The target was a bacterial toxin of the BrnT family, the toxic half of a toxin–antitoxin pair, and the binder was a nanobody of 124 residues.

Target sequence: MPDLRRSERLPWARPMLDNADAMEVLDWDFKEGDGIVKTYVWLKDFDYLMVLKKYPDGRRRLITSFWVEYQNTRRKLEKKYDRRIR

Starting nanobody sequence: QVQLVESGGGLVQAGDSLRVSCAGSGFTFSDNDMGWFRQAPGKEREFVASIDDDGDAFYADSVRGRFTISRDNAESMMYLQMNSLKPEDTAVYYCAADKNFSLDVYNPKNWDYWGQGTQVTVSS

Predicted structure:
Amino acid sequence: MPDLRRSERLPWARPMLDNADAMEVLDWDFKEGDGIVKTYVWLKDFDYLMVLKKYPDGRRRLITSFWVEYQNTRRKLEKKYDRRIR
Amino acid sequence: QVQLVESGGGLVQAGDSLRVSCAGSGFTFSDNDMGWFRQAPGKEREFVASIDDDGDAFYADSVRGRFTISRDNAESMMYLQMNSLKPEDTAVYYCAADKNFSLDVYNPKNWDYWGQGTQVTVSS
């Protein structure tokens, strides 16, 4: 049976009402080496990540989402954030 | 054009050490995660080790404690020091580069550039 955390197409977590104002969220655009621009949304309080493809017209499409379980993944996300499109 | 060229492979006895090297050209070496994969005859290409652009290393369980990955960004070189070699380490060793800082380093599909490989053979 699929794990809800792995099979679910999650909406933006911002509407979760109980902790919305206190939630630390990092979001950024990052140009991948192949030229594709992705939007990363990292809900740090839950260690949850959403990755979306950004199209030239500004639309975004969810590619994947998952709980961030490993410290090396966190370090890679921090590097992408530091090198984000500003 | 991007090139990754491995060297230093050879035939050694079990228990010996060997150092393989990878020279990168045609891209900004320091902007890439680098890694080693290996492929034995009849098997899938498997992750051996990776090293981030900042020098943080990750190892497959089968080589942890025996192999050491390192990089020299100034010379565009990556190295794999292989100690206490076993016959099961026999494989073609491939250098790989990931320009996208992929979150899953273990999957070969997440690596953008590949070398032609260098043969390491460990006899008992």

The site on the target combined a helical, strongly basic surface (Asn72, Thr73, Arg75, Lys76, Leu77, Lys79, Lys80 and Arg83) with the strand residues Phe30, Lys31, Glu32, Tyr40 and Leu49 and the loop residues Gly33 and Asp34. Numbering ran sequentially along each chain and followed no antibody scheme.

Every structure and every verdict on binding came from prediction, with nothing measured. Each step modified the best design so far, called the template. The first template, the starting nanobody, could not be placed reliably on the target, so its contacts were unknown.

## Step 1: Position 99

The first substitution was Lys99 to Val in the binder's CDR3, trading a long, positive side chain for a short, hydrophobic one. On evaluation, the variant was predicted to bind about as strongly as the template, which was retained. Its placement remained uncertain, so removing this charge did not appear sufficient to establish an interface.

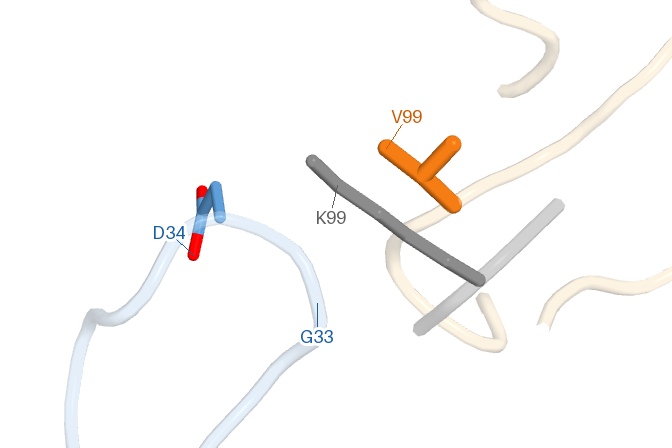
Lys99 to Val with target Gly33 and Asp34; in the close-ups, the old side chain is gray, the new one orange and target residues blue. Each close-up shows one of several predicted models, with close polar atoms joined by dashes; the description keeps to bonds found in a majority of the models.

## Step 2: Positions 99 and 102

Two CDR3 substitutions, Lys99 to Ile and Ser102 to Thr, introduced branched side chains. As a result, predicted affinity was lost, and the template stayed. There was no dependable model of the complex to explain the decline or assign it to either change.

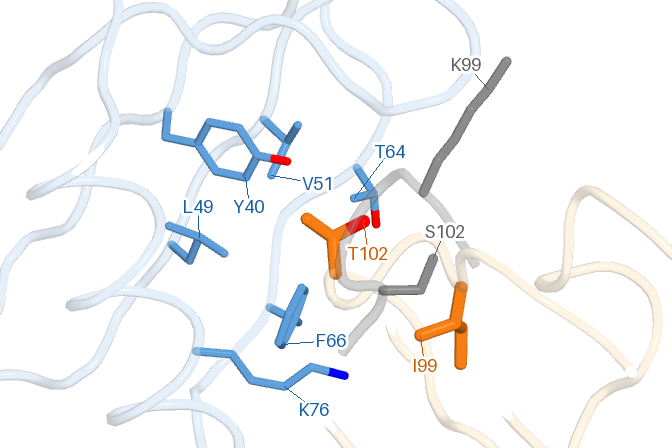
Lys99 to Ile and Ser102 to Thr, with the old binder laid onto the new pose and target residues including Tyr40, Leu49, Phe66 and Lys76.

## Step 3: Positions 58 and 100

Phe58 to Lys in CDR2 was combined with Asn100 to Val in CDR3. The modelled grip on the target loosened, and the pair was discarded. An added positive charge might suit a basic site poorly, but with the binding mode unresolved this was conjecture.

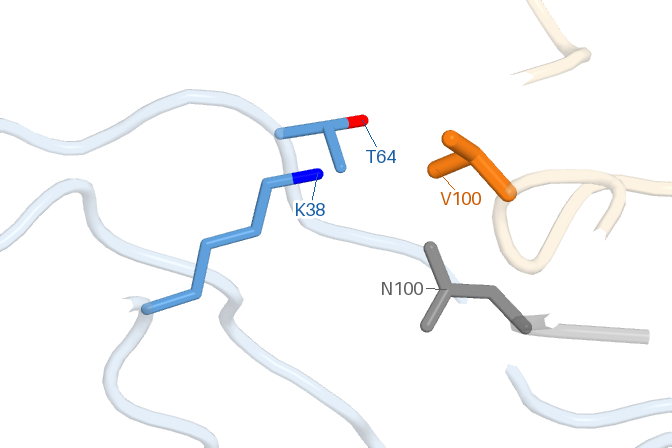
Asn100 to Val with target Lys38 and Thr64, the old binder laid onto the new pose.

## Step 4: Positions 54 and 103

Asp54 to Asn removed a negative charge from CDR2, while Leu103 to Trp added bulk to CDR3. According to the prediction, these substitutions probably left the binder attached less tightly, and neither was kept. No trustworthy contacts emerged to show why.

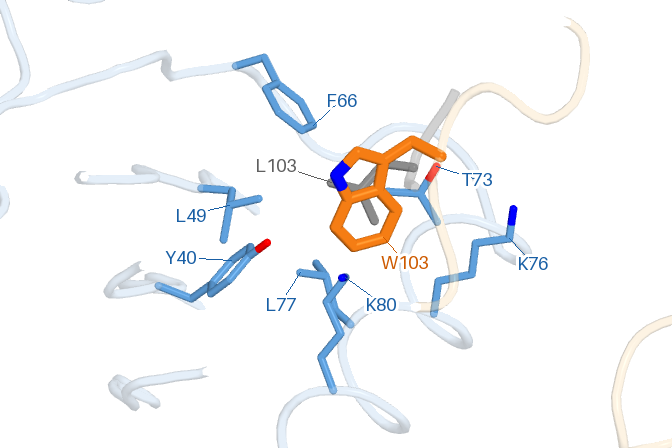
Leu103 to Trp with target residues including Tyr40, Leu49, Phe66, Lys76 and Leu77.

## Step 5: Position 58

Phe58 to His put a smaller, more polar ring in CDR2. The variant was expected to bind about as strongly as the template, which remained in place. Since neither design docked convincingly, the tie said little about this position's preferences.

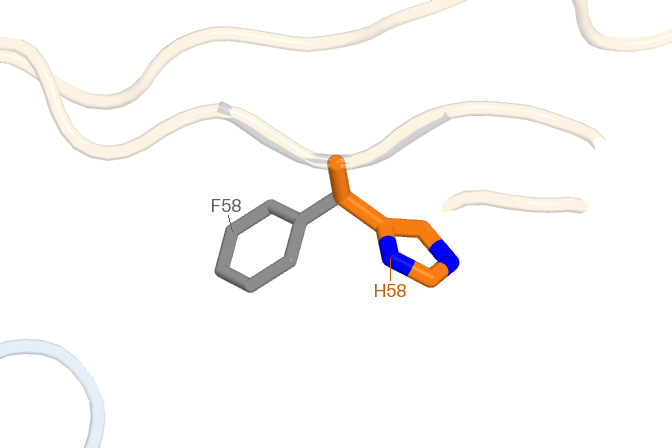
Phe58 to His, with the old binder laid onto the new pose and no target residue close enough to be drawn.

## Step 6: Positions 58 and 103

Phe58 to Leu was paired with Leu103 to Trp. With both in place, the binder was predicted to bind worse, and the template was unchanged. The pose was again uncertain. Trp103 had now appeared in two unfavorable pairs, which cast suspicion on its bulk without isolating it.

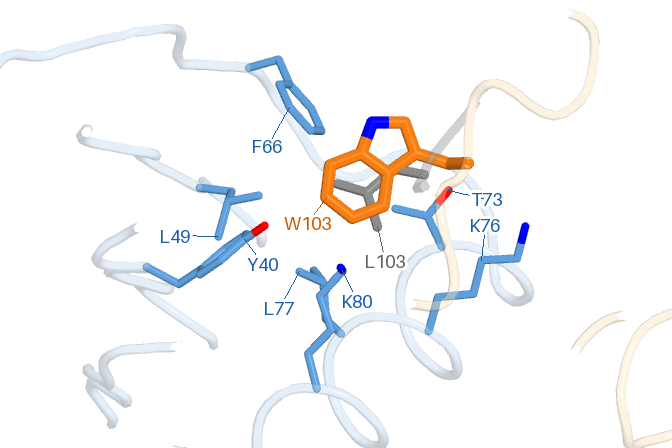
Leu103 to Trp with target residues including Phe66, Thr73, Lys76, Leu77 and Lys80.

## Step 7: Positions 52 and 53

Asp52 to Ser and Asp53 to Phe replaced two adjacent acids in CDR2, neither with known contacts. When evaluated, this variant was predicted to bind more strongly, and it became the template.

For the first time the complex was well defined. Binder Ser52 formed a hydrogen bond with target Asn72, and Phe53 lay against target Arg75, Lys76 and Lys79. Arginine and lysine have long hydrocarbon stems beneath their charged tips, and these plausibly offered a bed for the ring. The credit could not be divided between the substitutions, but a basic site evidently did not call for an acid at every position.

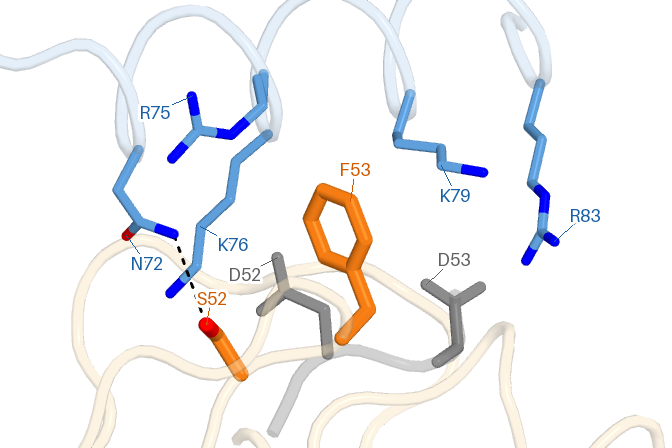
Asp52 to Ser and Asp53 to Phe with target Asn72, Arg75, Lys76, Lys79 and Arg83.

## Step 8: Position 33

Asp33 to His altered a binder CDR1 residue that formed a salt bridge with target Lys76. Predicted affinity fell sharply as a result, and Asp33 was kept. The variant no longer had a reliable pose. Histidine is larger and carries no negative charge, so this lone substitution suggested that the ion pair anchored the interface.

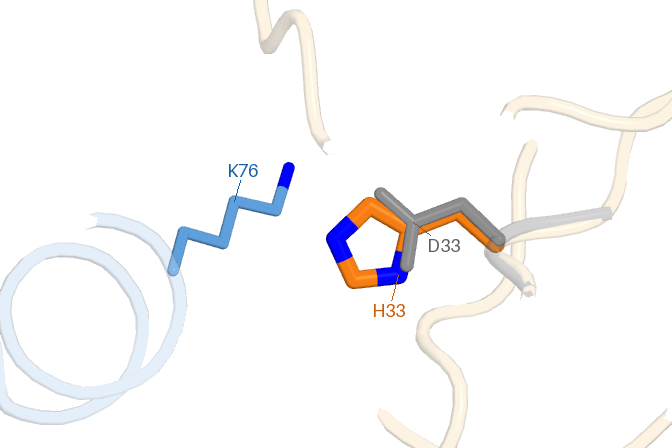
Asp33 to His with target Lys76, the variant laid onto the earlier design's pose.

## Step 9: Position 101

Phe101 to Ile replaced a CDR3 ring that rested on target Lys76, Lys79 and Arg83. The variant's computed grip loosened, and the template was retained. Its position on the target also became uncertain. Hydrophobicity alone seemed insufficient here, perhaps because a compact, branched side chain could not span those residues as a flat ring did.

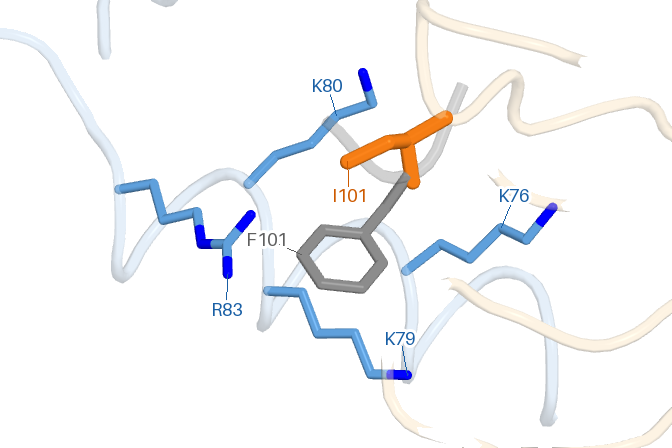
Phe101 to Ile with target Lys76, Lys79, Lys80 and Arg83.

## Step 10: Positions 33 and 54

Asp33 to Tyr was combined with Asp54 to Thr. In the template, binder Asp33 paired with target Lys76, while Asp54 hydrogen-bonded to target Asn72 and both leaned on and formed a salt bridge with Arg75. The substitutions were predicted to leave the binder far less tightly bound and were rejected. The defined pose disappeared. Given step 8, losing Asp33 could have been enough, so the cost of Thr54 remained unknown.

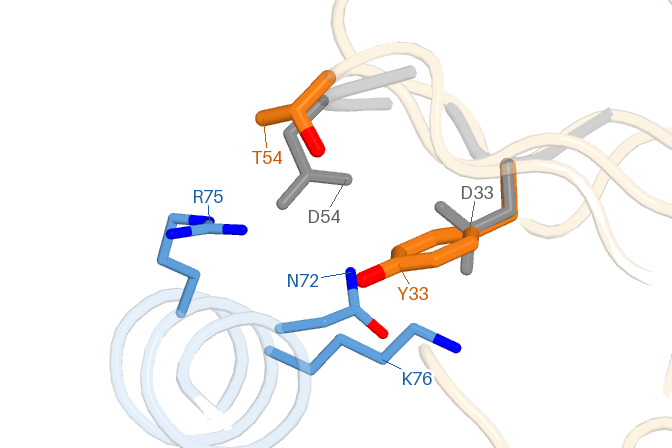
Asp33 to Tyr and Asp54 to Thr with target Asn72, Arg75 and Lys76, the variant laid onto the earlier design's pose.

## Step 11: Position 110

Asn110 to Leu changed a CDR3 residue that only grazed target Asp34. The variant was expected to bind more strongly and was adopted as the template. Leu110 now sat against Asp34. The gain probably came from closer packing on this target loop, where leucine could cover surface without needing the hydrogen-bond partners that an amide prefers.

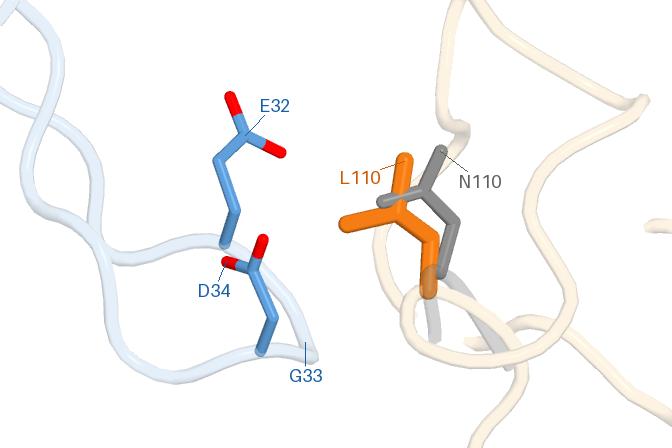
Asn110 to Leu with target Glu32, Gly33 and Asp34.

## Step 12: Positions 31 and 103

Asp31 to Thr in CDR1 accompanied Leu103 to Phe in CDR3. Binder Asp31 had formed salt bridges with target Lys79 and Arg83, and Leu103 had packed against target Lys76. With the pair in place, modelled binding was much worse, and the template stood. The variant could not be positioned with confidence. Lost charge pairing, crowding by the larger ring, or both might have been responsible.

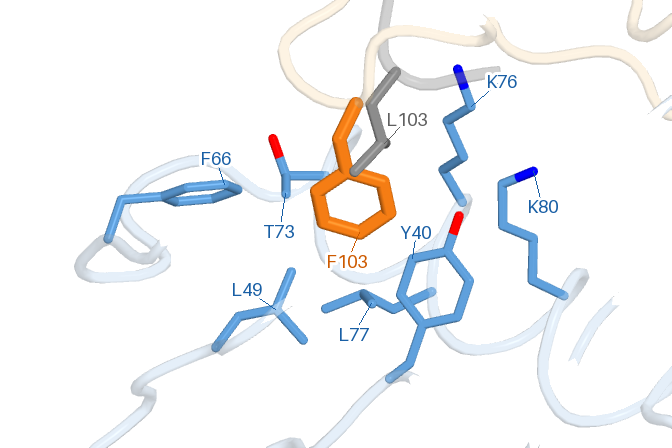
Leu103 to Phe with target residues including Tyr40, Leu49, Phe66, Lys76 and Leu77.

## Step 13: Position 101

Phe101 to Trp enlarged the binder ring that lay across target Lys76, Lys79 and Arg83. Evaluation predicted stronger binding, and the variant became the template. Trp101 preserved those contacts and also reached target Phe30 and Lys80. The broader indole probably covered more of the basic side chains while linking the helical surface to a strand, consistent with the poorer result for isoleucine.

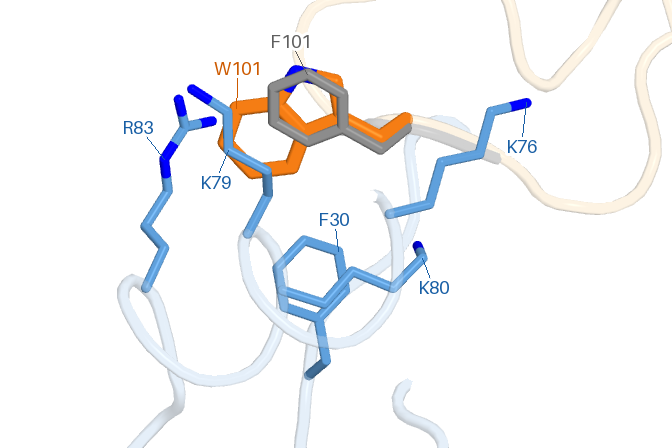
Phe101 to Trp with target Phe30, Lys76, Lys79, Lys80 and Arg83.

## Step 14: Positions 100 and 101

Asn100 to Val was made together with Trp101 to Tyr. Binder Asn100 had touched target Phe30 and made a backbone hydrogen bond with Lys80, while Trp101 had covered target Phe30, Lys76, Lys79, Lys80 and Arg83. A large amount of predicted affinity was lost, and neither substitution was carried forward. No dependable pose remained. Tyrosine may have given up the indole's reach, and valine may have distorted the loop, but the two effects could not be separated.

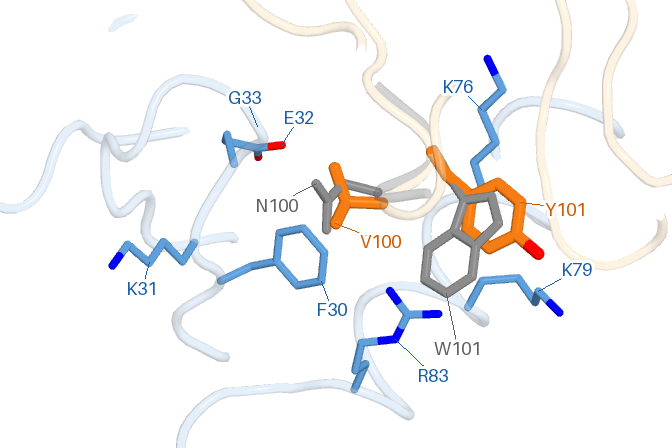
Asn100 to Val and Trp101 to Tyr with target residues including Phe30, Lys76, Lys79 and Arg83, the variant laid onto the earlier design's pose.

## Step 15: Positions 54 and 102

Asp54 to Asn was combined with Ser102 to Thr. Binder Asp54 engaged target Asn72 and Arg75, and Ser102 made a backbone hydrogen bond with target Lys76. The predicted grip neither tightened nor loosened appreciably, so the template stayed.

Asn54 still rested on Arg75 but lost the salt bridge and the hydrogen bond to Asn72, while Thr102 kept the backbone bond. Binder Asp56 gained a salt bridge with Arg75, which suggested that a neighboring acid could compensate.

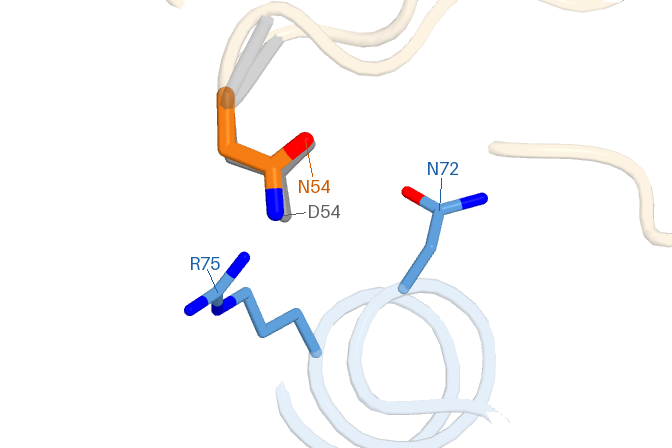
Asp54 to Asn with target Asn72 and Arg75.

## Step 16: Positions 31 and 102

Asp31 to Ile was paired with Ser102 to Ala. In this template, binder Asp31 formed a salt bridge with target Lys79, and Ser102 had its backbone bond with target Lys76. The prediction was that these changes left the binder far less tightly bound, and both were dropped. The pose became unreliable. Alanine can still make backbone bonds, and step 12 had also removed Asp31, so the missing acid was the likelier cause, although it was never tested alone.

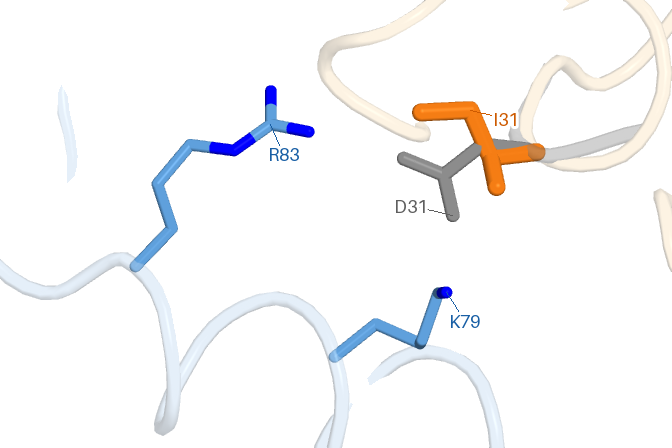
Asp31 to Ile with target Lys79 and Arg83, the variant laid onto the earlier design's pose.

## Step 17: Positions 56 and 106

Asp56 to Glu lengthened a CDR2 acid lying against target Asn72, and Tyr106 to Arg replaced a CDR3 residue with no persistent target contact. The variant was expected to bind more strongly and became the template. Glu56 still lay against Asn72, and Arg106 found no lasting partner on the target. The contacts therefore did not explain the gain, and neither substitution could be credited alone.

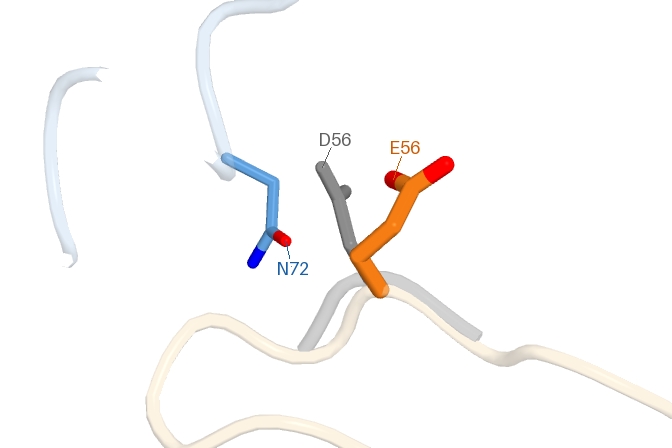
Asp56 to Glu with target Asn72.

## Step 18: Positions 52 and 102

Ser52 to Asp restored the original CDR2 residue, alongside Ser102 to Thr. Binder Ser52 had hydrogen-bonded to target Asn72, and Ser102 had made its backbone bond with target Lys76. With both substitutions in place, computed binding was worse, and the template was kept.

Asp52 maintained the bond to Asn72 and also touched Lys76, while Thr102 preserved the backbone bond. However, binder Asp54 lost its hydrogen bond to Asn72, and Phe58 lost its contact with the same residue. Because Thr102 had appeared tolerable in step 15, the likelier explanation was that Asp52 disturbed its CDR2 neighbors.

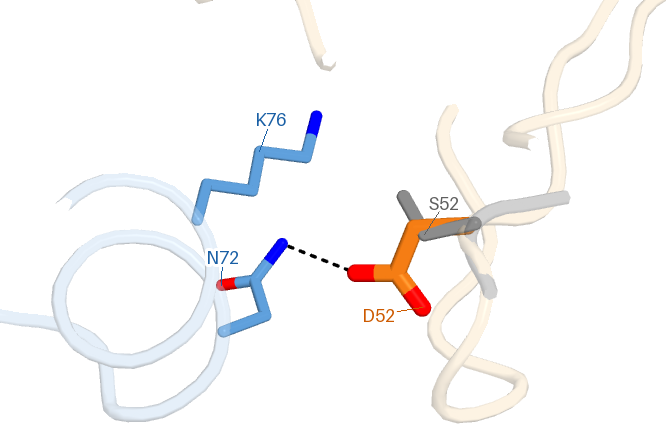
Ser52 to Asp with target Asn72 and Lys76.

## The final design

The best design was the template from step 17. It carried Asp52 to Ser, Asp53 to Phe, Asp56 to Glu, Phe101 to Trp, Tyr106 to Arg and Asn110 to Leu. It was predicted to bind far better than the starting nanobody, through a confidently modelled interface.

Final nanobody sequence: QVQLVESGGGLVQAGDSLRVSCAGSGFTFSDNDMGWFRQAPGKEREFVASISFDGEAFYADSVRGRFTISRDNAESMMYLQMNSLKPEDTAVYYCAADKNWSLDVRNPKLWDYWGQGTQVTVSS

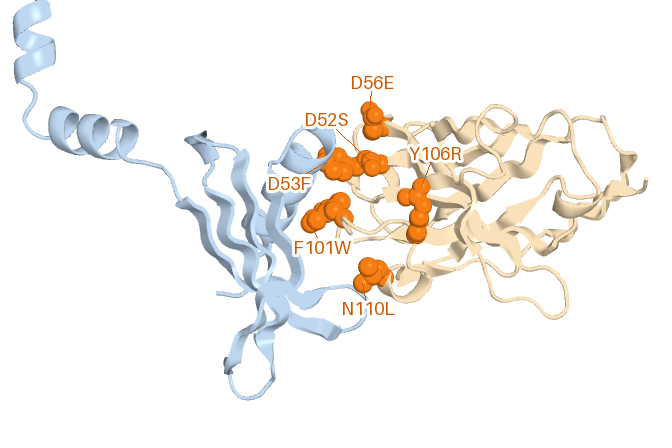
The whole final complex, with the target pale blue, the binder pale orange and the side chains that differ from the start as orange spheres.

## What the target asked of a binder

The predictions favored meeting the target's basic helical surface with both acids and aromatic rings. In CDR1, binder Asp33 paired with target Lys76 and Asp31 with Lys79, the evidence being firmest for Asp33. In CDR2, the favored arrangement had Phe53 across target Arg75, Lys76 and Lys79, with a small, neutral Ser52 joining Asp54, Glu56 and Phe58 around target Asn72. Asp54 also paired with Arg75, although a nearby acid seemed able to take over that role.

In CDR3, the predictions favored a large aromatic residue at 101, with tryptophan the best tried, and leucine at 110 against target Gly33 and Asp34. Binder Lys99, Asn100 and Ser102 made backbone hydrogen bonds with target Arg83, Lys80 and Lys76, respectively, and Leu103 packed against Lys76.

The predictions argued most directly against removing the acid at binder position 33 or replacing the ring at 101 with a smaller aliphatic group. With less certainty, since these were tested only in pairs, they also disfavored losing Asp31, returning an acid to 52, placing valine at 100 and putting an aromatic ring at 103.